The target is a SiaC family regulatory phosphoprotein domain-containing protein from Bacteroidales, possibly a single domain of it: MDKLFWEGTETTPQVLLDPESQKYEIKGRSFPEDPVEFYQPIFEWIDNNLPEIDHKIIMDMYIEYFNSSSNRMILLIMKKLEEHLMHGKDIHIKWNYDDEEVLGDGQMYSSLIKIPFELNEVSV

The starting binder is a nanobody: QVQLQESGGGLVQPGGSLRLSCAASGSIVSDYVMGWYRQPPGKQREWVATINMNGQLFYADSVKGRFAISRDNAKNTVYLQMNDLKPEDTAVYYCNALSLDYSSWGQGTQVTVSS

Predicted starting complex, target first:
Amino acid sequence: MDKLFWEGTETTPQVLLDPESQKYEIKGRSFPEDPVEFYQPIFEWIDNNLPEIDHKIIMDMYIEYFNSSSNRMILLIMKKLEEHLMHGKDIHIKWNYDDEEVLGDGQMYSSLIKIPFELNEVSV
Amino acid sequence: QVQLQESGGGLVQPGGSLRLSCAASGSIVSDYVMGWYRQPPGKQREWVATINMNGQLFYADSVKGRFAISRDNAKNTVYLQMNDLKPEDTAVYYCNALSLDYSSWGQGTQVTVSS
């Protein structure tokens, strides 16, 4: 099982997907110039690594703000996770928010997929 | 667009209960993420509870176990049952309907919990 890690930038979130530490995090700002290129490794990581994971997976997300193309990519990541949930993986999403807009995005995602959500307020 | 009308606010003693109602017209409540928010005196509006389009329920930590959100599709109404009320629950309570395109708010209803 491989670790996926890269640091965040002004326009892209930090990503940490690490089965050894059981940490699964996507955090920061998201408006990459090429959102498909940025997010594609995460899709590939999920399909290549989740089948081998036997513990509860909490995908811990805090996207401070993001454009519409990143919104679509994030939804597609969640749908990829949902596929694995339907094959018996124990997957939860922790959606962190610091304002009503980010809260609303998480509330809307929770209506579009069947993965259990937790909506968590973050102090600023 | 959906129009929202809150009712059921009032004055209640600590430990008491109230049920807030949010009647919707112009659209059906199950097409929206429906929520309750509150604005305490001198503070910013804060989220309280949500019922999403799938009927899943979410609560802020401060109200878990005391408040219950529900939806009655036949009456096109969303409720907030508030039990074990505390002075810090004093606020104007707002109903919200959220869709992909827009958000609609009611006018608010005052809840006052006197110590």

The site centers on a helical stretch of the target from Glu100 to Leu112, with Phe117 and Leu119 on a nearby strand. All three binder CDRs start out touching it, as do the framework residues Tyr37, Arg45 and Trp47. Numbering is sequential along each chain and follows no antibody scheme.

Every structure and binding effect here, however believable, is computed and not measured. Each variant is made from, and compared with, the best design so far, called the incumbent.

## V33I+S99L

Modeling suggests that, upon V33I+S99L, the binder loses affinity for the target. In CDR1, Ile33 lies against the target's Gln107 and Met108 as valine did, while Leu99 in CDR3 only grazes Met108, like the serine before it. The pose shifts, and the binder's Leu98 loses Met108. The added bulk may displace the binder, though neither substitution can be singled out.

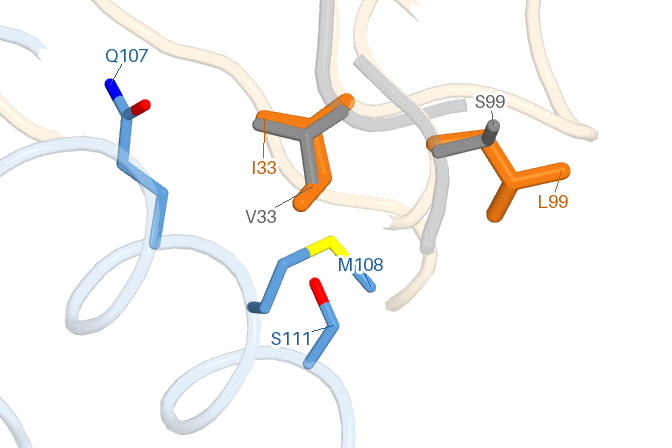
V33I+S99L near Gln107, Met108 and Ser111, with old side chains in gray, new ones in orange and target residues in blue. Throughout, dashed lines are the polar contacts of just the one model drawn; a bond that most other predictions lack is treated as absent in the text.

## N52L

The way I see it, N52L is a large predicted loss for binding. Asn52 in CDR2 hydrogen-bonds to both the side chain and backbone of the target's Ser110 and rests against Ser111. Leucine is similar in size, yet yields no reliable pose, probably because it lacks the amide that makes those bonds.

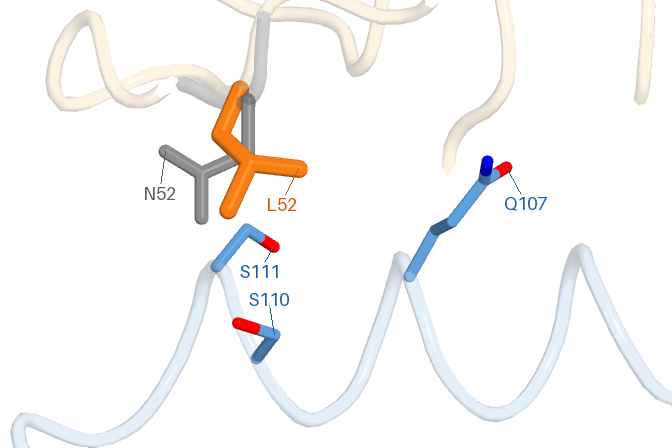
N52L beside the target's Gln107, Ser110 and Ser111.

## N52S+S99F

Binding-wise, the N52S+S99F variant is predicted to be severely impaired, and the model cannot place it with confidence. Serine is polar but may be too short to reproduce Asn52's bonds to the target's Ser110. The bulky Phe99, at a position that hardly met the target, could also contribute.

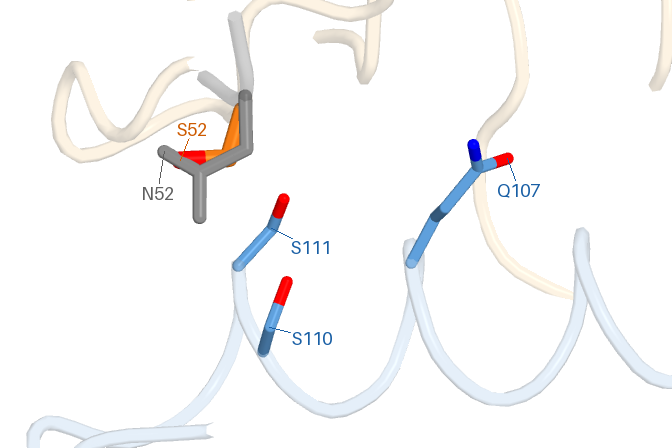
N52S with the target's Gln107, Ser110 and Ser111.

## S99T+L100W

Modeling suggests that, with S99T+L100W, the binder gains affinity. Thr99 still only brushes the target's Met108. Leu100 in CDR3 touched Met108 alone, whereas Trp100 also reaches Tyr109 and Leu112. Covering this hydrophobic patch with a broad ring is the likely benefit, although the substitutions are not tested apart. Both carry forward in the new incumbent.

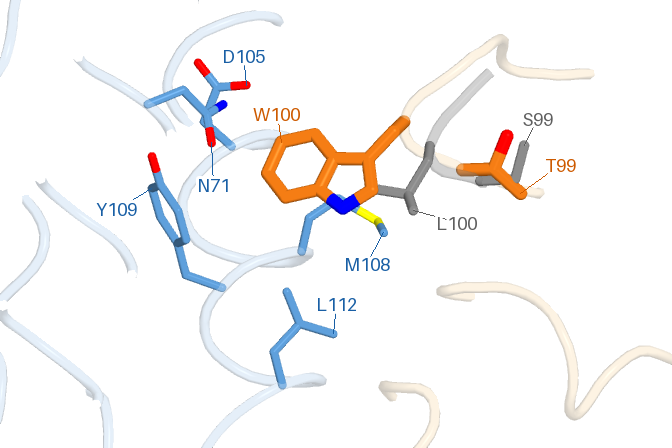
S99T+L100W near the target's Met108, Tyr109 and Leu112.

## T99E+W100M

As I read the model, T99E+W100M is a loss for binding. Glu99 remains marginal to the interface, and Met100 keeps the target's Met108 but gives up Tyr109 and Leu112. The binder's Tyr37 also loses its contact with Leu103. A slender side chain seems a poor replacement for the ring, though the new charge may cost something too.

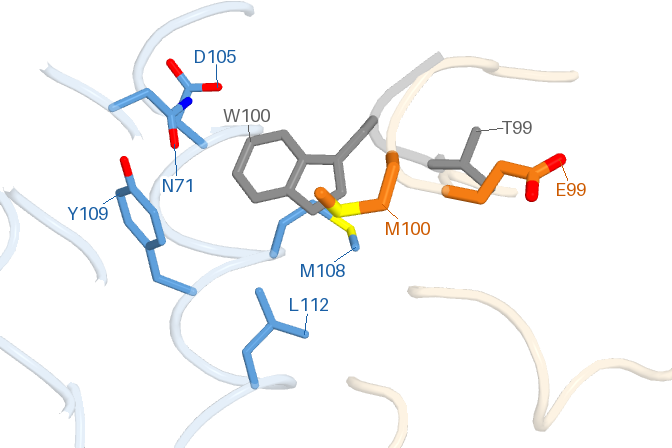
T99E+W100M facing the target's Met108, Tyr109 and Leu112.

## V33E

For binding, the V33E variant is computed to be badly impaired. Val33 sits against the target's Gln107 and Met108, and with glutamate there, no dependable pose emerges. A plausible cause is the cost of burying a charge where a small hydrophobic group fitted.

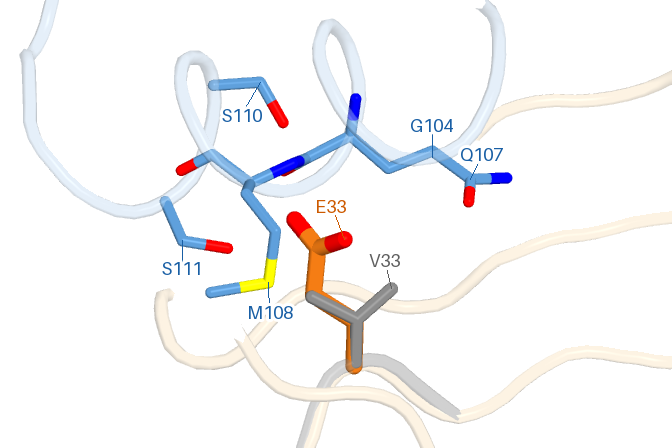
V33E laid onto the earlier design's pose, near the target's Gln107 and Met108.

## F58H

Modeling indicates that the binder loses affinity upon F58H. Phe58 in CDR2 spans the target's Ser110, Phe117 and Leu119, but histidine holds only Leu119, and the binder's Asn54 no longer rests on Ser111. The smaller, more polar ring appears less suited to this largely hydrophobic surface.

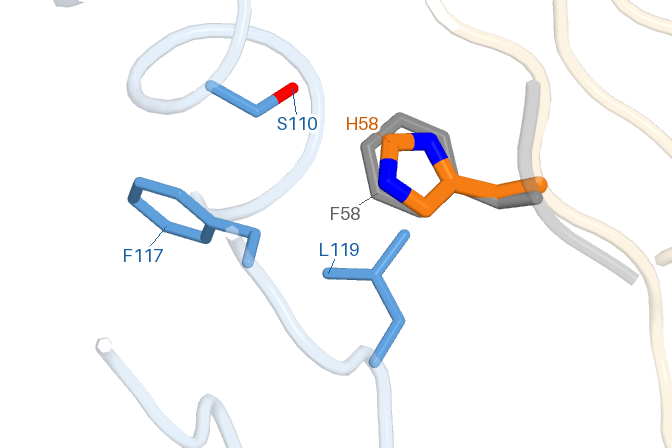
F58H opposite the target's Ser110, Phe117 and Leu119.

## L98I+W100I

To my eye, L98I+W100I is a predicted loss for binding. Ile98 gives up leucine's contact with the target's Gly104, and Ile100 gives up Tyr109 and Leu112, leaving both on Met108 alone. Since both remain hydrophobic, reach and shape are the likelier problem, but their separate shares are unknown.

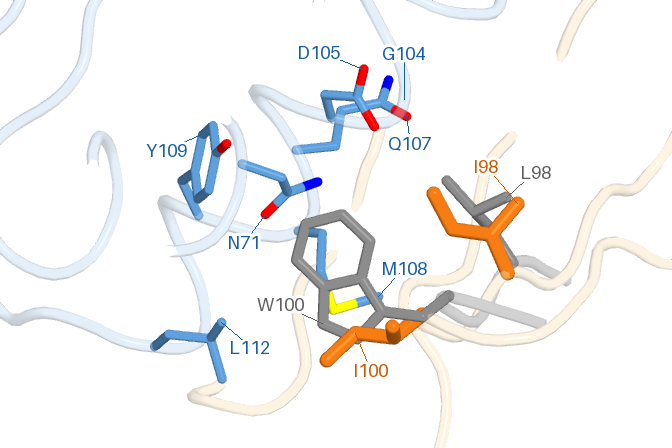
L98I+W100I along the target's Gly104, Met108, Tyr109 and Leu112.

## F58T

Binding-wise, the F58T variant is expected to be greatly impaired. Threonine scarcely reaches the target's Phe117 and Leu119, which the phenyl ring covered along with Ser110. Taken with the milder loss from histidine, this suggests that the position needs a large nonpolar surface.

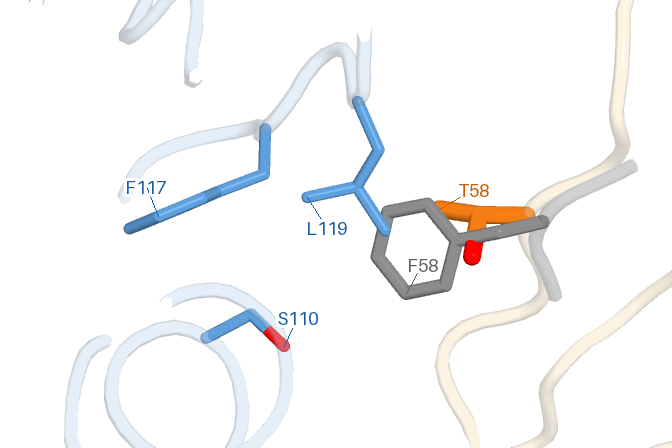
F58T near the target's Ser110, Phe117 and Leu119.

## V33D

Modeling suggests that, upon V33D, the binder loses much of its affinity. It adopts another pose, in which Asp33 leaves the target's Gln107 and Met108 and hydrogen-bonds to Asn67, Ser68 and Ser69. Those bonds belong to a different arrangement and add nothing to the original one. As with glutamate, the original site seems to reject an acid here.

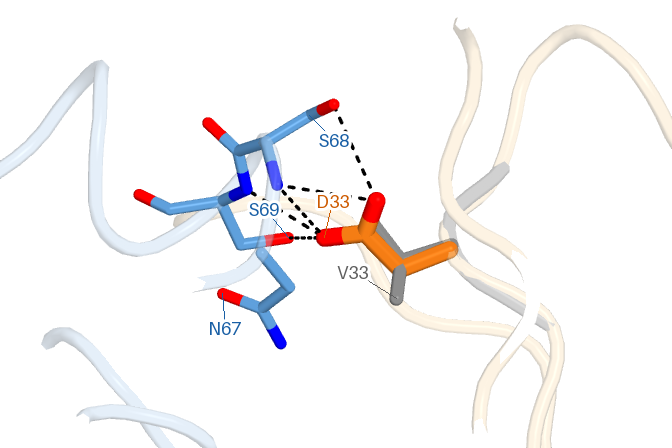
V33D with the old binder laid onto the new pose, beside the target's Asn67, Ser68 and Ser69.

## N54L

The way I see it, N54L is a modeled loss for binding. Asn54 in CDR2 lies against the target's Ser111 and hydrogen-bonds to its backbone. Leucine finds no lasting contact, and the binder settles differently, so the amide probably helps hold this loop in register.

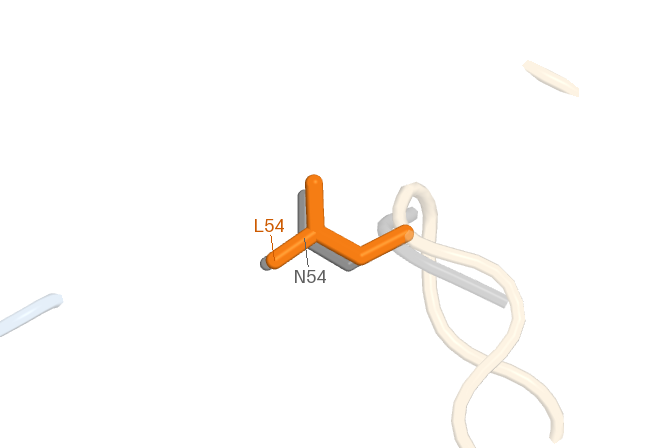
N54L with the old binder laid onto the new pose, and no target residue close enough to draw.

## F58P+L98Y

In binding terms, the F58P+L98Y variant is predicted to be impaired. Pro58 just skims the target's Leu119. Tyr98 keeps Gly104 and Met108 and adds hydrogen bonds to Asp105 and the Glu101 backbone. The binder's Asn54 and Gln56 gain bonds to Ser110, while Asn52 loses its bond to that residue's backbone, and Trp100 trades Leu112 for Phe66. Losing Phe58 may outweigh the new bonds, but tyrosine's own effect is unresolved.

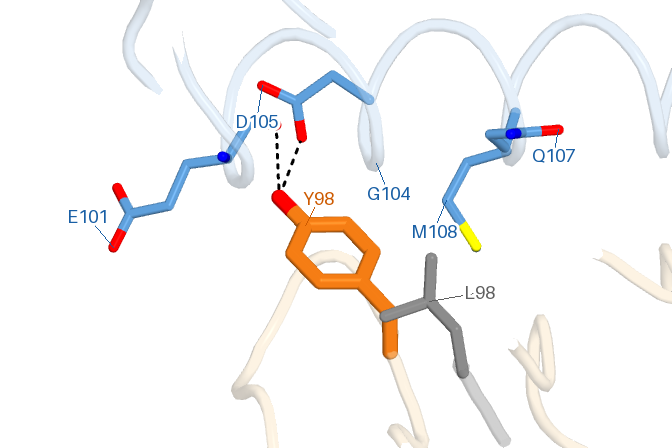
L98Y among the target's Glu101, Gly104, Asp105 and Met108.

## T50S

Modeling suggests that the binder gains affinity with T50S. In CDR2, Ser50 keeps threonine's hydrogen bond to the target's Gln107 without otherwise pressing against it, and the binder's Val33 loses Met108. These reduced contacts do not explain the gain, though removing a methyl group might ease crowding. The variant becomes the incumbent, with Ser50 joining Thr99 and Trp100.

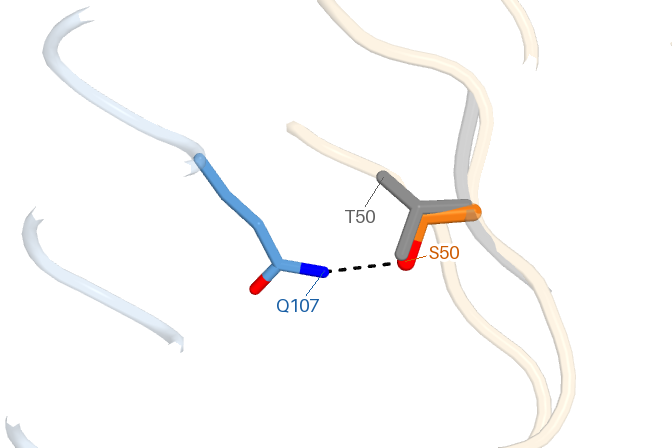
T50S next to the target's Gln107.

## S50D+F58M

My reading is that S50D+F58M is a predicted loss for binding. Asp50 still hydrogen-bonds to the target's Gln107 and sits against it, while Met58 keeps Phe117 and Leu119 but not Ser110. The binder also gains bonds from Tyr37 to Gln107 and from Asn54 to the Ser110 and Ile113 backbone. A buried charge, the missing ring or both could cancel those gains.

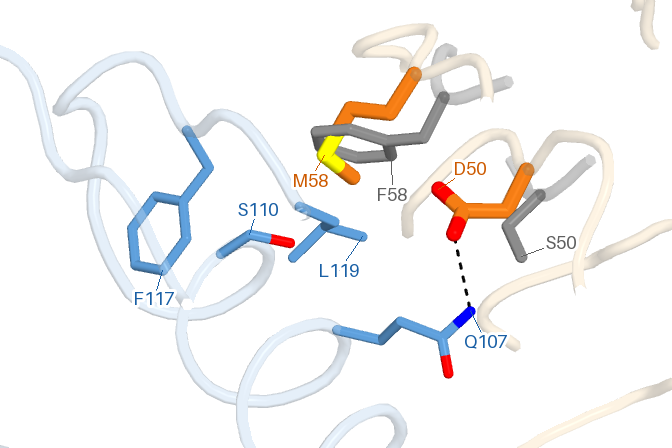
S50D+F58M with the target's Gln107, Ser110, Phe117 and Leu119.

## S50G

Binding-wise, the S50G variant is computed to be severely impaired. Glycine has no hydroxyl for the target's Gln107 and makes no persistent contact, and the binder takes a different pose. Trimming threonine to serine therefore seems to help only because the hydrogen-bonding group survives.

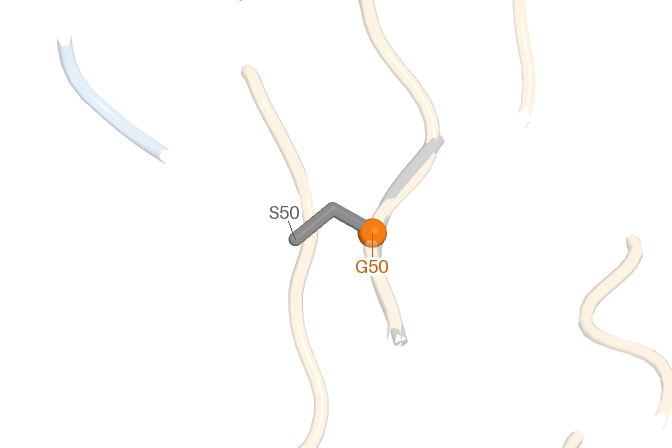
S50G with the old binder laid onto the new pose, and no target residue near enough to show.

## V33P

Modeling points to a steep loss of affinity upon V33P. Val33 touches the target's Gln107 in the incumbent, but the proline variant has no trustworthy pose. Proline is small and nonpolar too, so its constrained backbone and missing amide hydrogen may be what disturbs the binder.

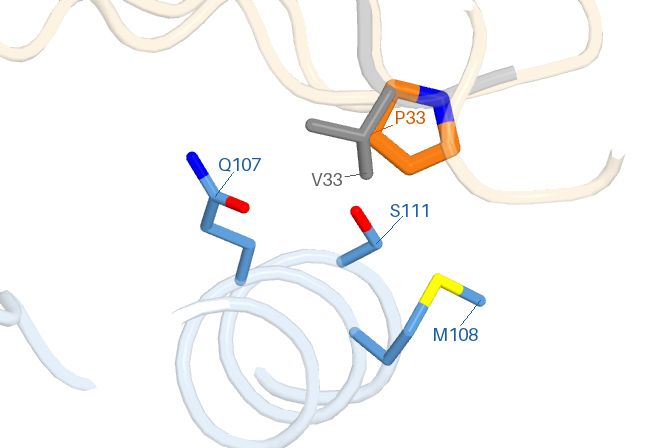
V33P laid onto the earlier design's pose, near the target's Gln107, Met108 and Ser111.

## N52G+F58L

The way I see it, N52G+F58L is a major predicted loss for binding, and no convincing pose is found. Glycine removes the side chain that bonded to the target's Ser110, and leucine replaces the ring over Phe117 and Leu119. Either could matter, although leucine alone at position 52 had the same result.

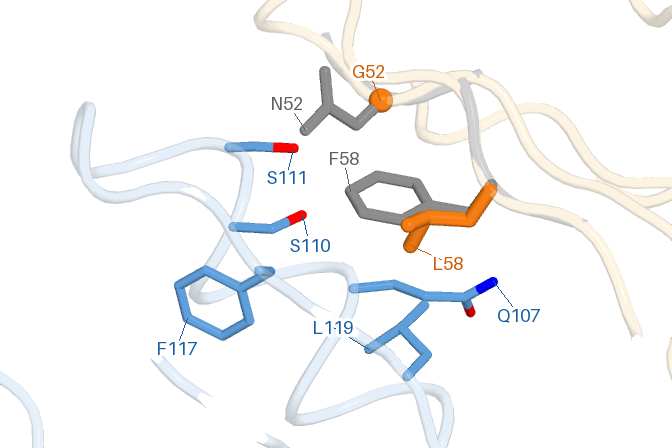
N52G+F58L laid onto the earlier design's pose, by the target's Ser110, Ser111, Phe117 and Leu119.

## L98G

Binding-wise, the L98G variant is predicted to be about unchanged. Leu98 lay against the target's Gly104 and Met108, whereas glycine hardly meets Met108. The binder's Thr99 now leans on Met108, perhaps compensating. Leucine thus looks dispensable, but with no clear gain the incumbent keeps it.

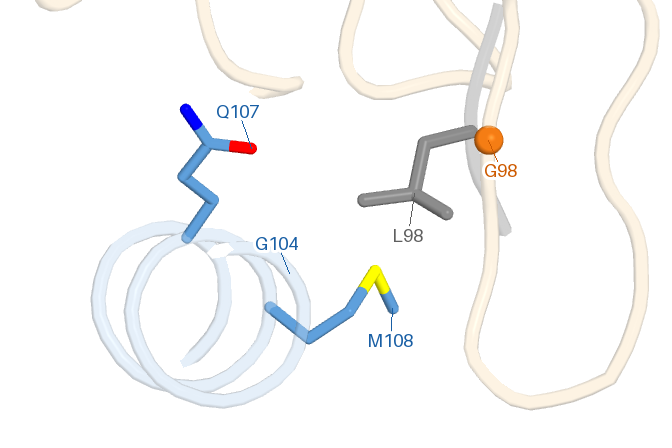
L98G near the target's Gly104, Gln107 and Met108.

## What the target wants

The best design overall carries T50S+S99T+L100W, and has a confidently modeled interface and better predicted binding than the start: QVQLQESGGGLVQPGGSLRLSCAASGSIVSDYVMGWYRQPPGKQREWVASINMNGQLFYADSVKGRFAISRDNAKNTVYLQMNDLKPEDTAVYYCNALTWDYSSWGQGTQVTVSS

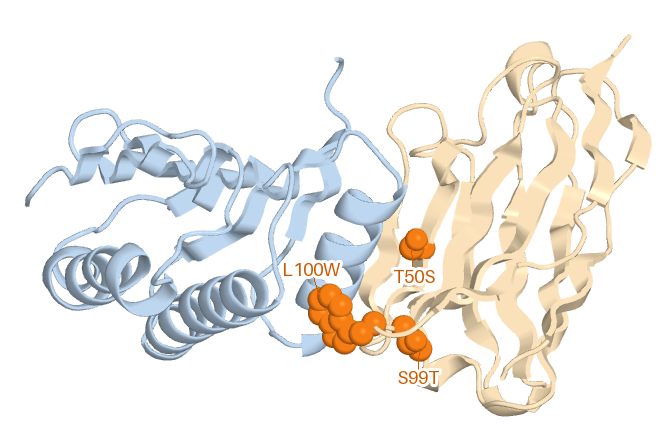
The final complex, with the target in pale blue, the binder in pale orange and side chains that differ from the start as orange spheres.

The predictions favor a polar center flanked by aromatic side chains. At the center, binder position 50 wants a small hydroxyl for the target's Gln107, with serine preferred to threonine. Asn52 and Asn54 supply amides for Ser110 and Ser111. On one flank, Phe58 covers Phe117 and Leu119, and no variant replacing it does as well. On the other, Trp100 spreads over Asp105, Met108, Tyr109 and Leu112, although it is only ever changed alongside another residue. Position 33 does best with valine.

Other binder contacts are present but untested: Arg45 forms a salt bridge with the target's Glu100, Tyr37 and Trp47 meet Leu103, and Met53 lies against Met108 and Ser111. Position 98 tolerates losing its side chain, and position 99 stays peripheral in the best design.

The models argue against acids or proline at 33, glycine at 50, replacing either asparagine, and smaller side chains at 58 or 100. Extra hydrogen bonds are no assurance of better predicted binding when they come with a changed pose or a lost aromatic contact.